# Side-chain replacements in a nanobody directed at cytochrome c553

The target is cytochrome c553 from Pseudomonadota.

Target sequence: MRVLAAAVLSLLLASAAAQAQDQAMAERLKPCAACHGEGGHSRDEVYYPSIAGKPQGYLQQQLRNFREGRRHNTVMAELLAPLSDDYLRAIAAYYAQQPPTLAAREPVADAALLARGAKLVREGDAARQLPACSRCHGGQLAGVQPAIPSLAGLGRDYLSAQLGAWRSGVRQALAPDCMAQIARKLDEAEINALSAYIAALPVNAQTRPAEHPDGKLPLDCGSVP

Starting nanobody, numbered sequentially along the chain: QVKLQESGGGLVQPGESLTLSCAVSVRITRHDTVGWYRQAPGKQREMVASILPNDYERYLDSVKGRFTVSRDNTKNTVKLQMNSLKPEDTAIYYCNAIIQTPYGNDRYWGQGTQVTVSS

Co-folded model of the target and the binder:
Amino acid sequence: MRVLAAAVLSLLLASAAAQAQDQAMAERLKPCAACHGEGGHSRDEVYYPSIAGKPQGYLQQQLRNFREGRRHNTVMAELLAPLSDDYLRAIAAYYAQQPPTLAAREPVADAALLARGAKLVREGDAARQLPACSRCHGGQLAGVQPAIPSLAGLGRDYLSAQLGAWRSGVRQALAPDCMAQIARKLDEAEINALSAYIAALPVNAQTRPAEHPDGKLPLDCGSVP
Amino acid sequence: QVKLQESGGGLVQPGESLTLSCAVSVRITRHDTVGWYRQAPGKQREMVASILPNDYERYLDSVKGRFTVSRDNTKNTVKLQMNSLKPEDTAIYYCNAIIQTPYGNDRYWGQGTQVTVSS
């Protein structure tokens, strides 16, 4: 009786302390949440991507890319400039542990556009040495640990903007920059088709990055360990 | 071209207040970041107060509780209420806007307005 009562009390105290630490981190991350939403669940995917549940290695790399100028965004760079590598790692860990932002499958208004995007995602184009997006990002485009981001359910305009930024060189990653190589092979119509298809993909509560690639990656990527 | 014009600077005694105003030549939306920076002689420009998207406010620690930033999107103005001014608040104050688009953002500066607090 007393041993059981002491164990229950200890578990209750441990739960209260963990909740206090989570609330303290959420308070410190309010500047991030102003754009990315509480827990990294964006309420405006046109301007700000959801970052919840993405691989920690990807998030950590992006924070460094913004701070160090490989990826351009004035607000992100200013917010991150005074932060240490250890604190960037803590930010990345917090958001990587969050559940994914849910996205329902959307009805399709333009079936031909979505079919073109689906074909590029699943098959790529061997004649141009353009690998299928799913070869790196996983079969559901849910990402691959430790550093390959999920794409499913991201905002259509955000996806188009990122592919365009890599294509133009405004967005860069550690060499060899795989997404720059991919984006330079795409034309505007293909970027539109990819963005439309990927933005329509569902994300449910069980969607998680794969733990390993399904085979050897088709490109050598400096951002992937 | 986005243009920012500050007004309201001047010479005051310690403990007094000033209100700075900034007229912005384009419509400010909830996606834009607006605020105030300052530069004292021989020092680097530093953020004093800013309003991030969705009205999140940031302040330099030394001005927190004394300064209040606000914006009026219907008048395209940004204001800085500066209370309990100290000699160390003496600087050129710059209005700043970061205009957000889906493709990125650009930062714009005003020409600055001098604030001098007598020592």
């Amino acid at each position: 009786m007393r041993v059981l009562a002491a164990a229950v009390l200890s578990l209750l105290l441990a739960s209260a302390a963990a909740q206090a630490q989570d609330q303290a981190m959420a308070e410190r991350l309010k500047p991030c949440a102003a754009c990315h939403g509480e827990g990294g669940h964006s309420r405006d995917e046109v301007y700000y991507p959801s970052i919840a549940g993405k691989p920690q290695g990807y998030l950590q790399q992006q924070l460094r890319n913004f701070r160090e100028g490989r990826r351009h965004n004035t607000v992100m760079a200013e917010l991150l400039a005074p932060l240490s590598d250890d604190y960037l790692r803590a930010i990345a860990a917090y958001y990587a542990q969050q559940p994914p932002t849910l996205a329902a499958r959307e009805p399709v208004a333009d079936a031909a556009l979505l079919a073109r995007g689906a074909k590029l995602v699943r098959e790529g184009d061997a004649a141009r040495q353009l690998p299928a997006c799913s070869r790196c990002h996983g079969g559901q485009l849910a990402g691959v640990q430790p550093a390959i981001p999920s794409l499913a359910g991201l905002g259509r305009d955000y996806l188009s903007a990122q592919l365009g930024a890599w294509r133009s060189g405004v967005r860069q990653a550690l060499a060899p920059d795989c997404m720059a190589q991919i984006a330079r092979k795409l034309d505007e119509a293909e970027i539109n088709a990819l963005s439309a298809y990927i933005a329509a993909l569902p994300v449910n509560a069980q969607t998680r990055p794969a733990e390993h690639p399904d085979g050897k990656l088709p490109l050598d990527c400096g951002s992937v360990p | 071209q986005v243009k920012l014009q500050e007004s309201g600077g001047g010479l005051v005694q310690p403990g007094e207040s000033l209100t700075l105003s900034c007229a912005v030549s384009v419509r400010i939306t909830r996606h834009d970041t607006v605020g105030w920076y300052r530069q004292a002689p021989g020092k680097q420009r530093e953020m004093v107060a800013s309003i991030l998207p969705n009205d999140y406010e940031r302040y330099l620690d030394s001005v927190k509780g004394r300064f209040t930033v606000s914006r009026d999107n219907t008048k395209n103005t940004v204001k800085l209420q500066m209370n309990s001014l100290k000699p160390e608040d003496t600087a050129i104050y710059y209005c700043n806007a970061i205009i957000q688009t889906p493709y990125g953002n650009d930062r714009y500066w005003g020409q600055g307005t001098q604030v001098t607090v007598s020592s």

All structures and effects come from comparing predicted complexes, and none is measured.

## Step 1: P102W

In the starting design, which is the first template, CDR3 residue P102 rests against target V46 and Y47. The predicted effect of tryptophan here is neutral, and the template is kept. W102 lies against target S160 and A161 instead, while binder Y103 reaches target G164 and A165. Binder L52 and Q100 lose contact with target P31 and Y48, respectively, so gains and losses may cancel.

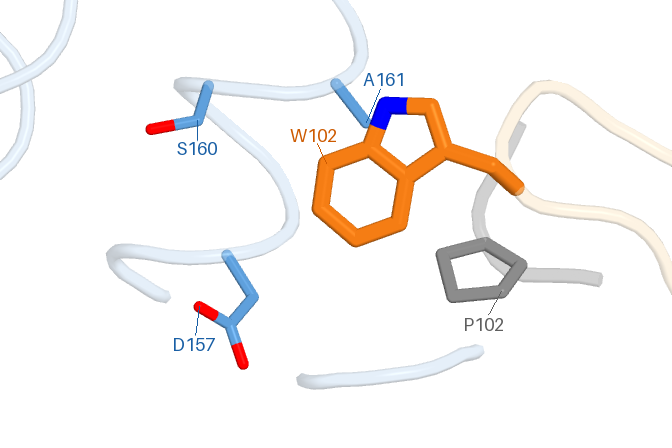
P102W near target D157, S160 and A161, with the old binder laid onto the new pose (old side chain gray, new orange, target residues blue). Only one of the repeated predictions is pictured each time, with dashes for its possible hydrogen bonds; a bond that most other predictions lack is treated as absent in the text.

## Step 2: P53K and I98T

P53 in CDR2 touches target C35, and I98 in CDR3 touches target T74 and V75. The paired replacement is computed to be strongly unfavorable. No reliable binding geometry emerges. Both changes put polar groups at nonpolar contacts, and either could be responsible.

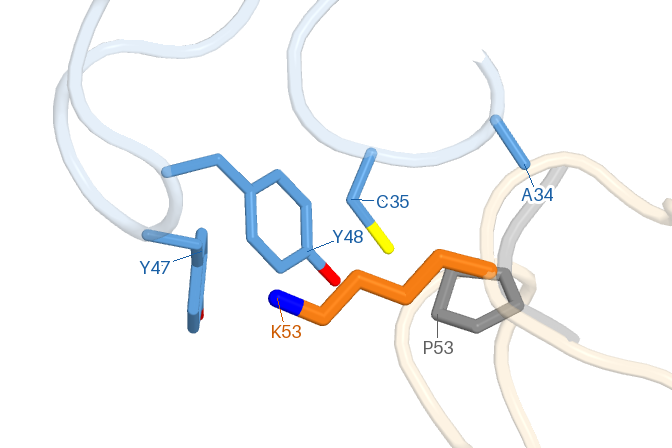
P53K laid onto the earlier design's pose, with target A34, C35, Y47 and Y48.

## Step 3: N54F

CDR2 residue N54 only grazes target A34. Phenylalanine is favored by the calculation and enters the template. F54 meets target C35, R43 and Y48, and the surface its ring buries probably outweighs the losses, which include the salt bridge from binder R30 to target D44.

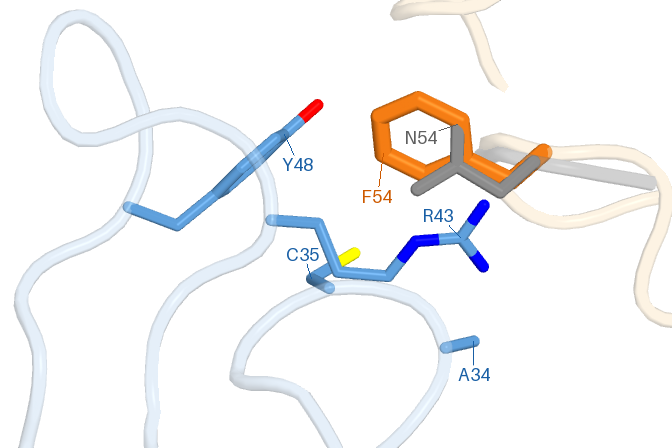
N54F with target A34, C35, R43 and Y48.

## Step 4: P53D and I98M

Binder P53 lies against target C35, and binder I98 against target T74 and V75. These replacements are expected to hurt severely. The nanobody cannot be placed with confidence. Methionine keeps position 98 nonpolar, which casts some suspicion on losing proline or adding charge at 53, but neither change is tested alone.

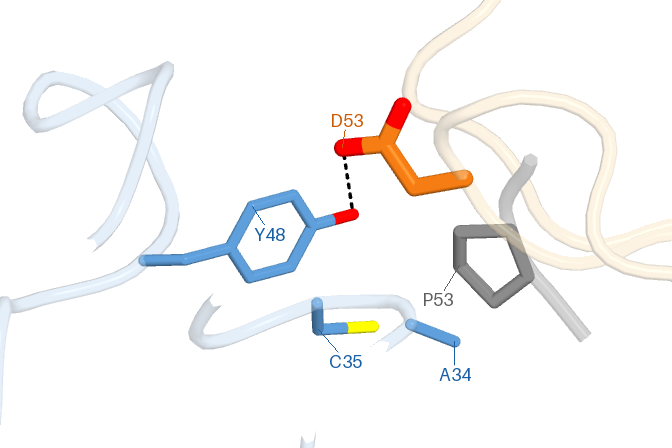
P53D with target A34, C35 and Y48.

## Step 5: Y56F and N105E

Y56 in CDR2 covers target K30, P31 and A34, while N105 in CDR3 hydrogen-bonds to target N73 and T74. The predicted effect is strongly negative. F56 loses target K30, and E105 keeps bonds to target T74 but not N73. Glutamate may be too long for this site, although the missing tyrosine hydroxyl could also matter.

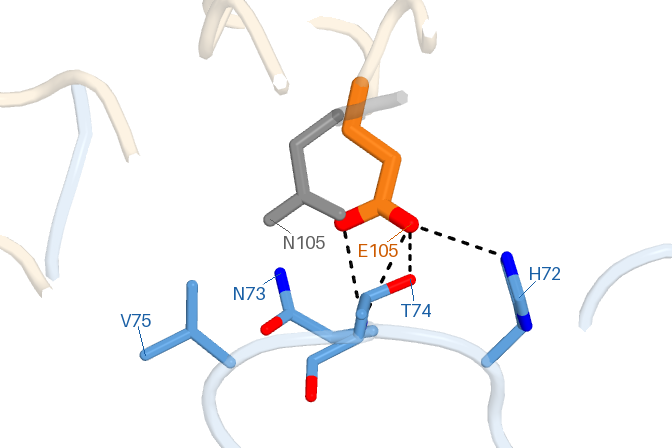
N105E with target H72, N73, T74 and V75.

## Step 6: I98V and T101K

Within CDR3, I98 contacts target T74 and V75, and T101 brushes target Y47. The calculation disfavors the pair. K101 remains peripheral, V98 no longer reaches target V75, and the binder's framework residue Y37 loses its packing against target E78. The shorter valine plausibly leaves a gap, though a cost from lysine cannot be excluded.

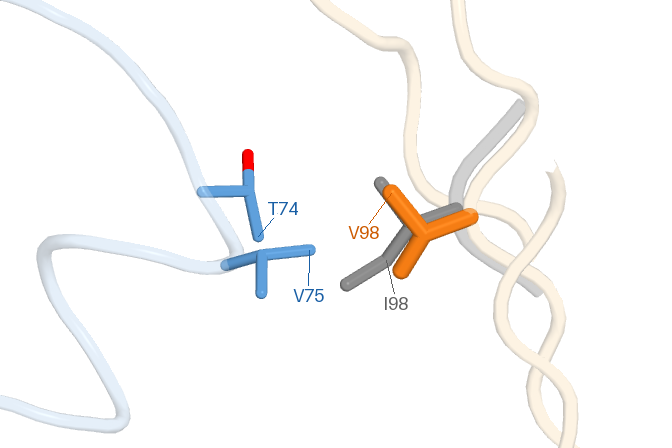
I98V with target T74 and V75.

## Step 7: L52I and R58N

In CDR2, L52 makes marginal contact with target P31, V75 and L79, and R58 leans on target L79. The combination is computed to be highly unfavorable. It yields no dependable model of the complex. Losing arginine's long side chain, or branching close to the backbone at 52, might spoil the fit around target L79.

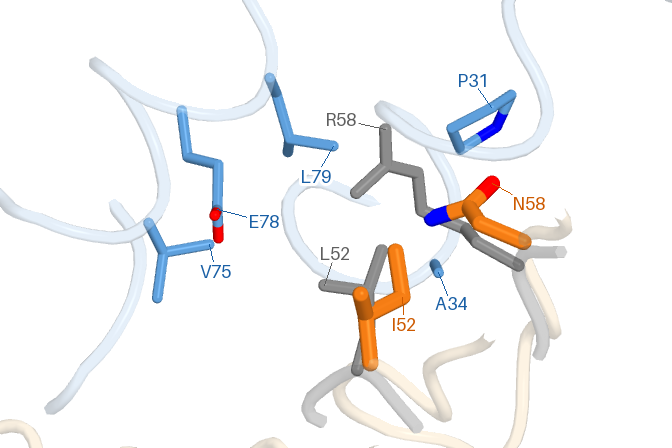
L52I and R58N with target P31, A34, V75, E78 and L79.

## Step 8: P102N

Binder P102 sits against target V46 and Y47. Asparagine is expected to hurt. N102 gives up both contacts and merely skims target A161, and binder F54 loses target R43. Unlike tryptophan, this small polar residue seems to offer little in exchange for proline's packing.

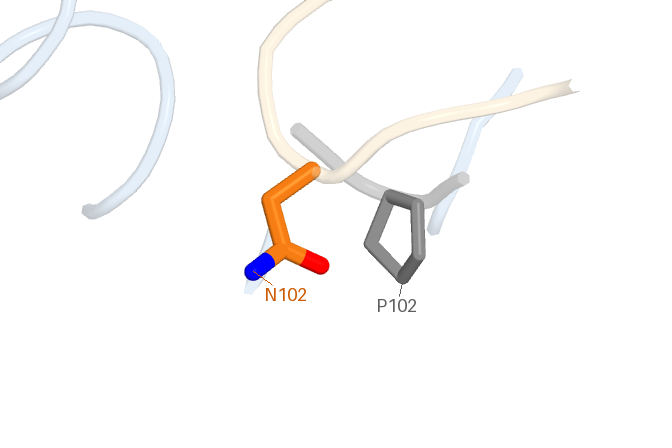
P102N, with the old binder laid onto the new pose and no target residue close enough to draw.

## Step 9: L52M and P102K

Binder L52 is only just within reach of target P31, V75 and L79, while binder P102 contacts target V46 and Y47. The predicted effect is positive, and both replacements join the template. M52 settles against target L79, K102 reaches target D157, and binder N105 gains a backbone hydrogen bond to target T74. A flexible nonpolar chain suits leucine and a positive charge suits aspartate, so either change may contribute.

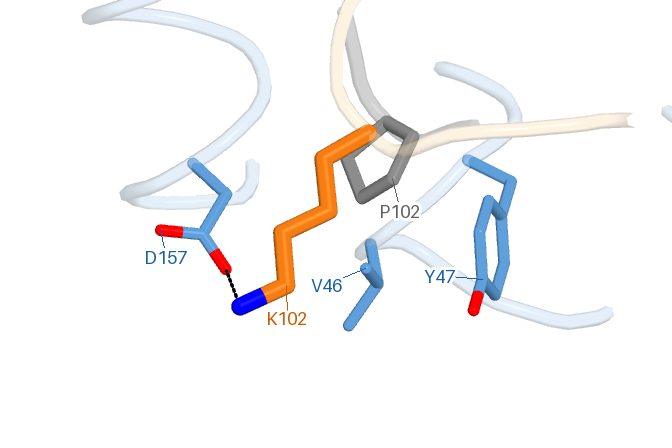
P102K with target V46, Y47 and D157.

## Step 10: N105K

Binder N105 hydrogen-bonds to target N73 and T74, including the T74 backbone. Lysine is strongly disfavored by the calculation. The binding geometry becomes uncertain, probably because a long, positive side chain cannot reproduce asparagine's close-range bonds.

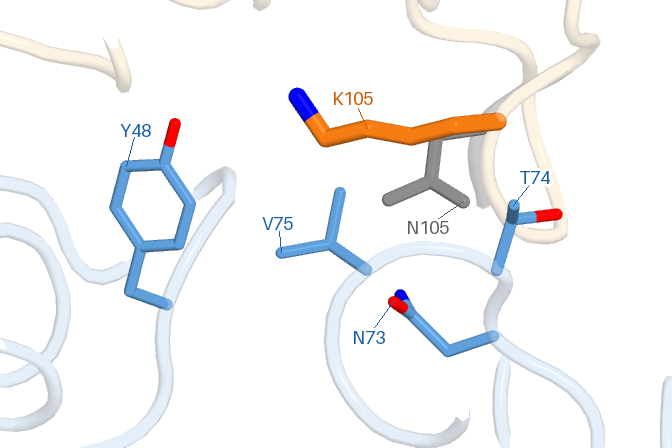
N105K with target Y48, N73, T74 and V75.

## Step 11: N105Y

The same binder asparagine, bonded to target N73 and T74, becomes tyrosine. A large negative effect is predicted. Y105 lies against target N73 and V75 without the hydrogen bonds, and binder H31 and F54 lose target D44 and R43, respectively. Bulk appears to be a poor substitute for these polar contacts.

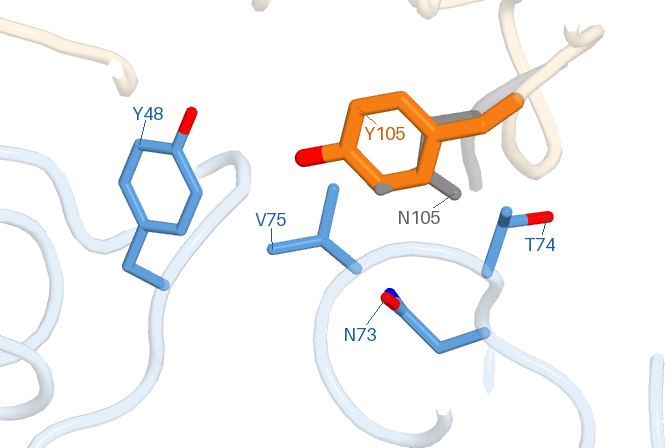
N105Y with target Y48, N73, T74 and V75.

## Step 12: F54R and Y56R

In CDR2, F54 contacts target R43 and Y48, and Y56 contacts target K30, P31 and A34. Two arginines here are expected to hurt greatly. Neither holds a consistent contact, the nanobody shifts, and hydrogen bonds to target Y48 and E78 disappear. Likely causes are the loss of aromatic packing and repulsion from target K30 and R43.

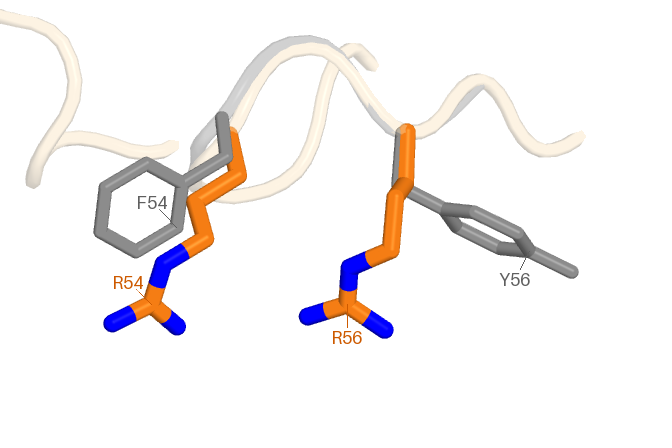
F54R and Y56R, with the old binder laid onto the new pose and no target residue near enough to show.

## Step 13: H31Q and R58V

H31 in CDR1 hydrogen-bonds to target D44 and Y48 and touches Y47, while binder R58 contacts target L79. This pair is computed to be very unfavorable. No trustworthy placement results, so contacts cannot show whether losing the histidine ring or shortening position 58 matters more.

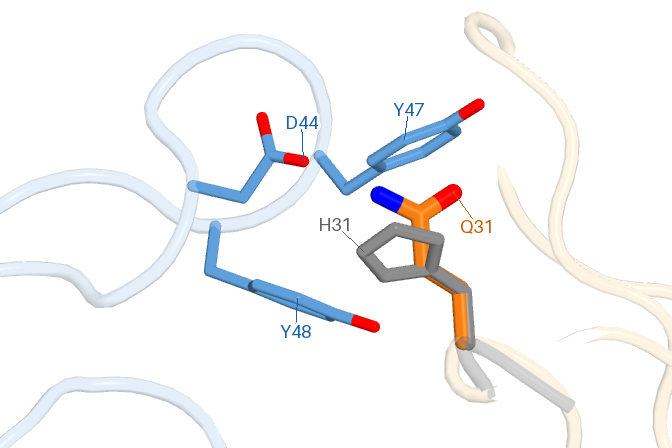
H31Q laid onto the earlier design's pose, with target D44, Y47 and Y48.

## Step 14: R58V and N105H

Binder R58 rests on target L79, and binder N105 bonds to target N73 and T74. The calculation heavily disfavors these replacements. The complex is again poorly defined. Histidine may be too bulky at 105, but R58V, shared with the previous step, could also account for the result.

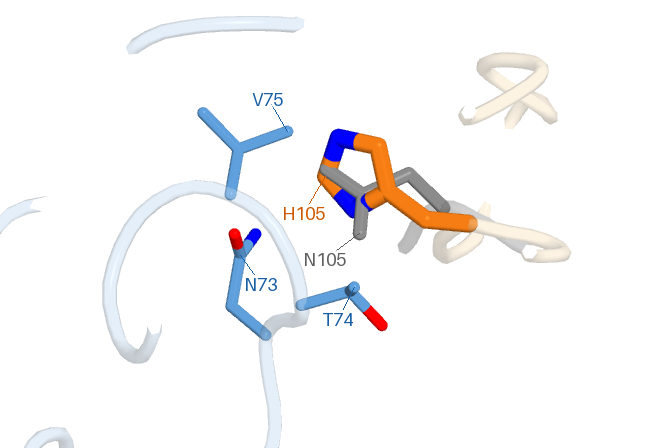
N105H with target N73, T74 and V75.

## Step 15: H31I and P53Y

Binder H31 engages target D44, Y47 and Y48, and binder P53 touches target C35. The predicted effect is sharply negative. With no credible arrangement to inspect, the cause is conjectural: isoleucine cannot form histidine's side-chain hydrogen bonds, and tyrosine may crowd the space that proline fills.

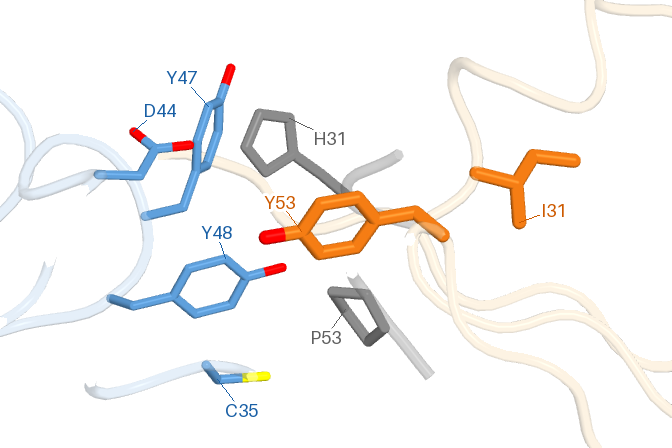
P53Y and H31I with target C35, D44, Y47 and Y48.

## Step 16: Y103S and N105D

In CDR3, Y103 lightly touches target A161, and N105 bonds to target N73 and T74. The pair is computed to be favorable and is carried into the template. S103 stays marginal, while D105 keeps bonds to both target residues and adds one to the backbone of target V75. Binder K102 also gains contact with target V46. Aspartate matches asparagine's size and accepts hydrogen bonds well, which may explain the gain, although Y103S could share the credit.

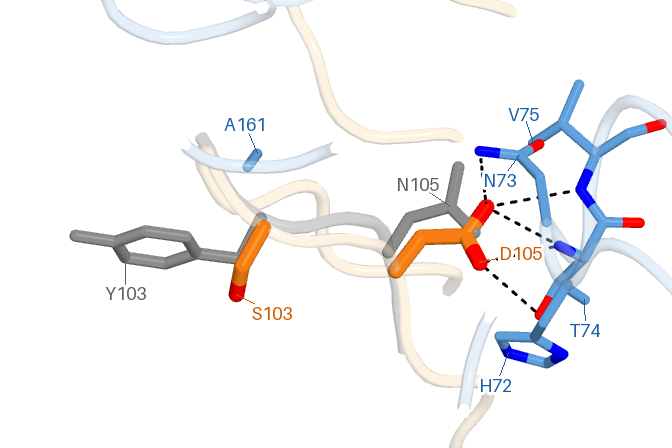
N105D and Y103S with target H72, N73, T74, V75 and A161.

## Step 17: R30N and R58S

R30 in CDR1 has no persistent partner in this template, while binder R58 contacts target L79. The replacements are expected to hurt substantially, and the template is kept. Neither new residue holds a contact, and binder F54 loses target C35. Lost packing at 58 is the more evident explanation, but it is not isolated.

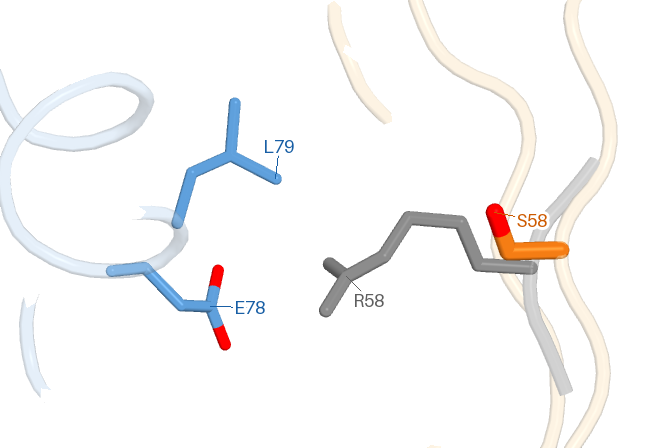
R58S with target E78 and L79.

## Final design: L52M, N54F, P102K, Y103S and N105D

The best design is the template from step 16, which the calculation favors over the start by a large margin.

Final sequence: QVKLQESGGGLVQPGESLTLSCAVSVRITRHDTVGWYRQAPGKQREMVASIMPFDYERYLDSVKGRFTVSRDNTKNTVKLQMNSLKPEDTAIYYCNAIIQTKSGDDRYWGQGTQVTVSS

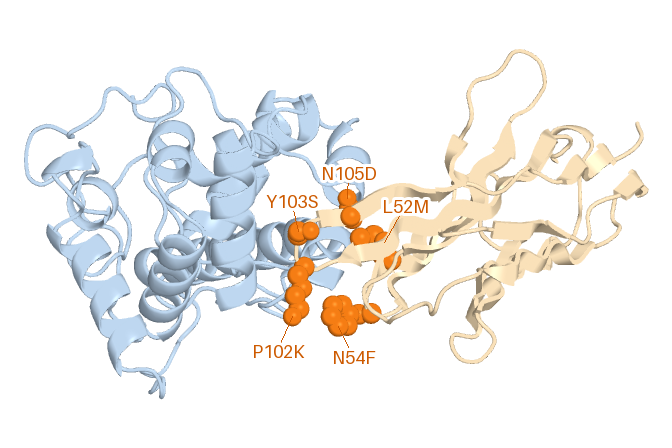
The whole final complex, with the target pale blue, the binder pale orange and side chains that differ from the start as orange spheres.

## What the predictions favor

In CDR2, the predictions favor an aromatic and nonpolar face: F54 against target C35, R43 and Y48, P53 beside it, and Y56 over target K30, P31 and A34. The long side chains of binder M52 and R58 meet target L79. Nearby, binder H31 supplies a ring that hydrogen-bonds to target D44 and Y48.

In CDR3, they favor a short hydrogen-bond acceptor at 105 for target N73, T74 and V75, a nonpolar residue at 98 large enough to reach target V75, and lysine at 102, which forms a salt bridge with target D157 in the final model. Binder Y37 and R107 make polar contacts with target E78, and binder Q100 touches target Y47, but these three are never varied.

The calculation disfavors long or bulky residues at binder position 105, asparagine at 102, and paired arginines at 54 and 56. Every variant that replaces binder H31, P53, Y56, R58 or I98 is also predicted to bind less well. Those replacements all come in pairs, so the case for keeping any one of these residues is less certain.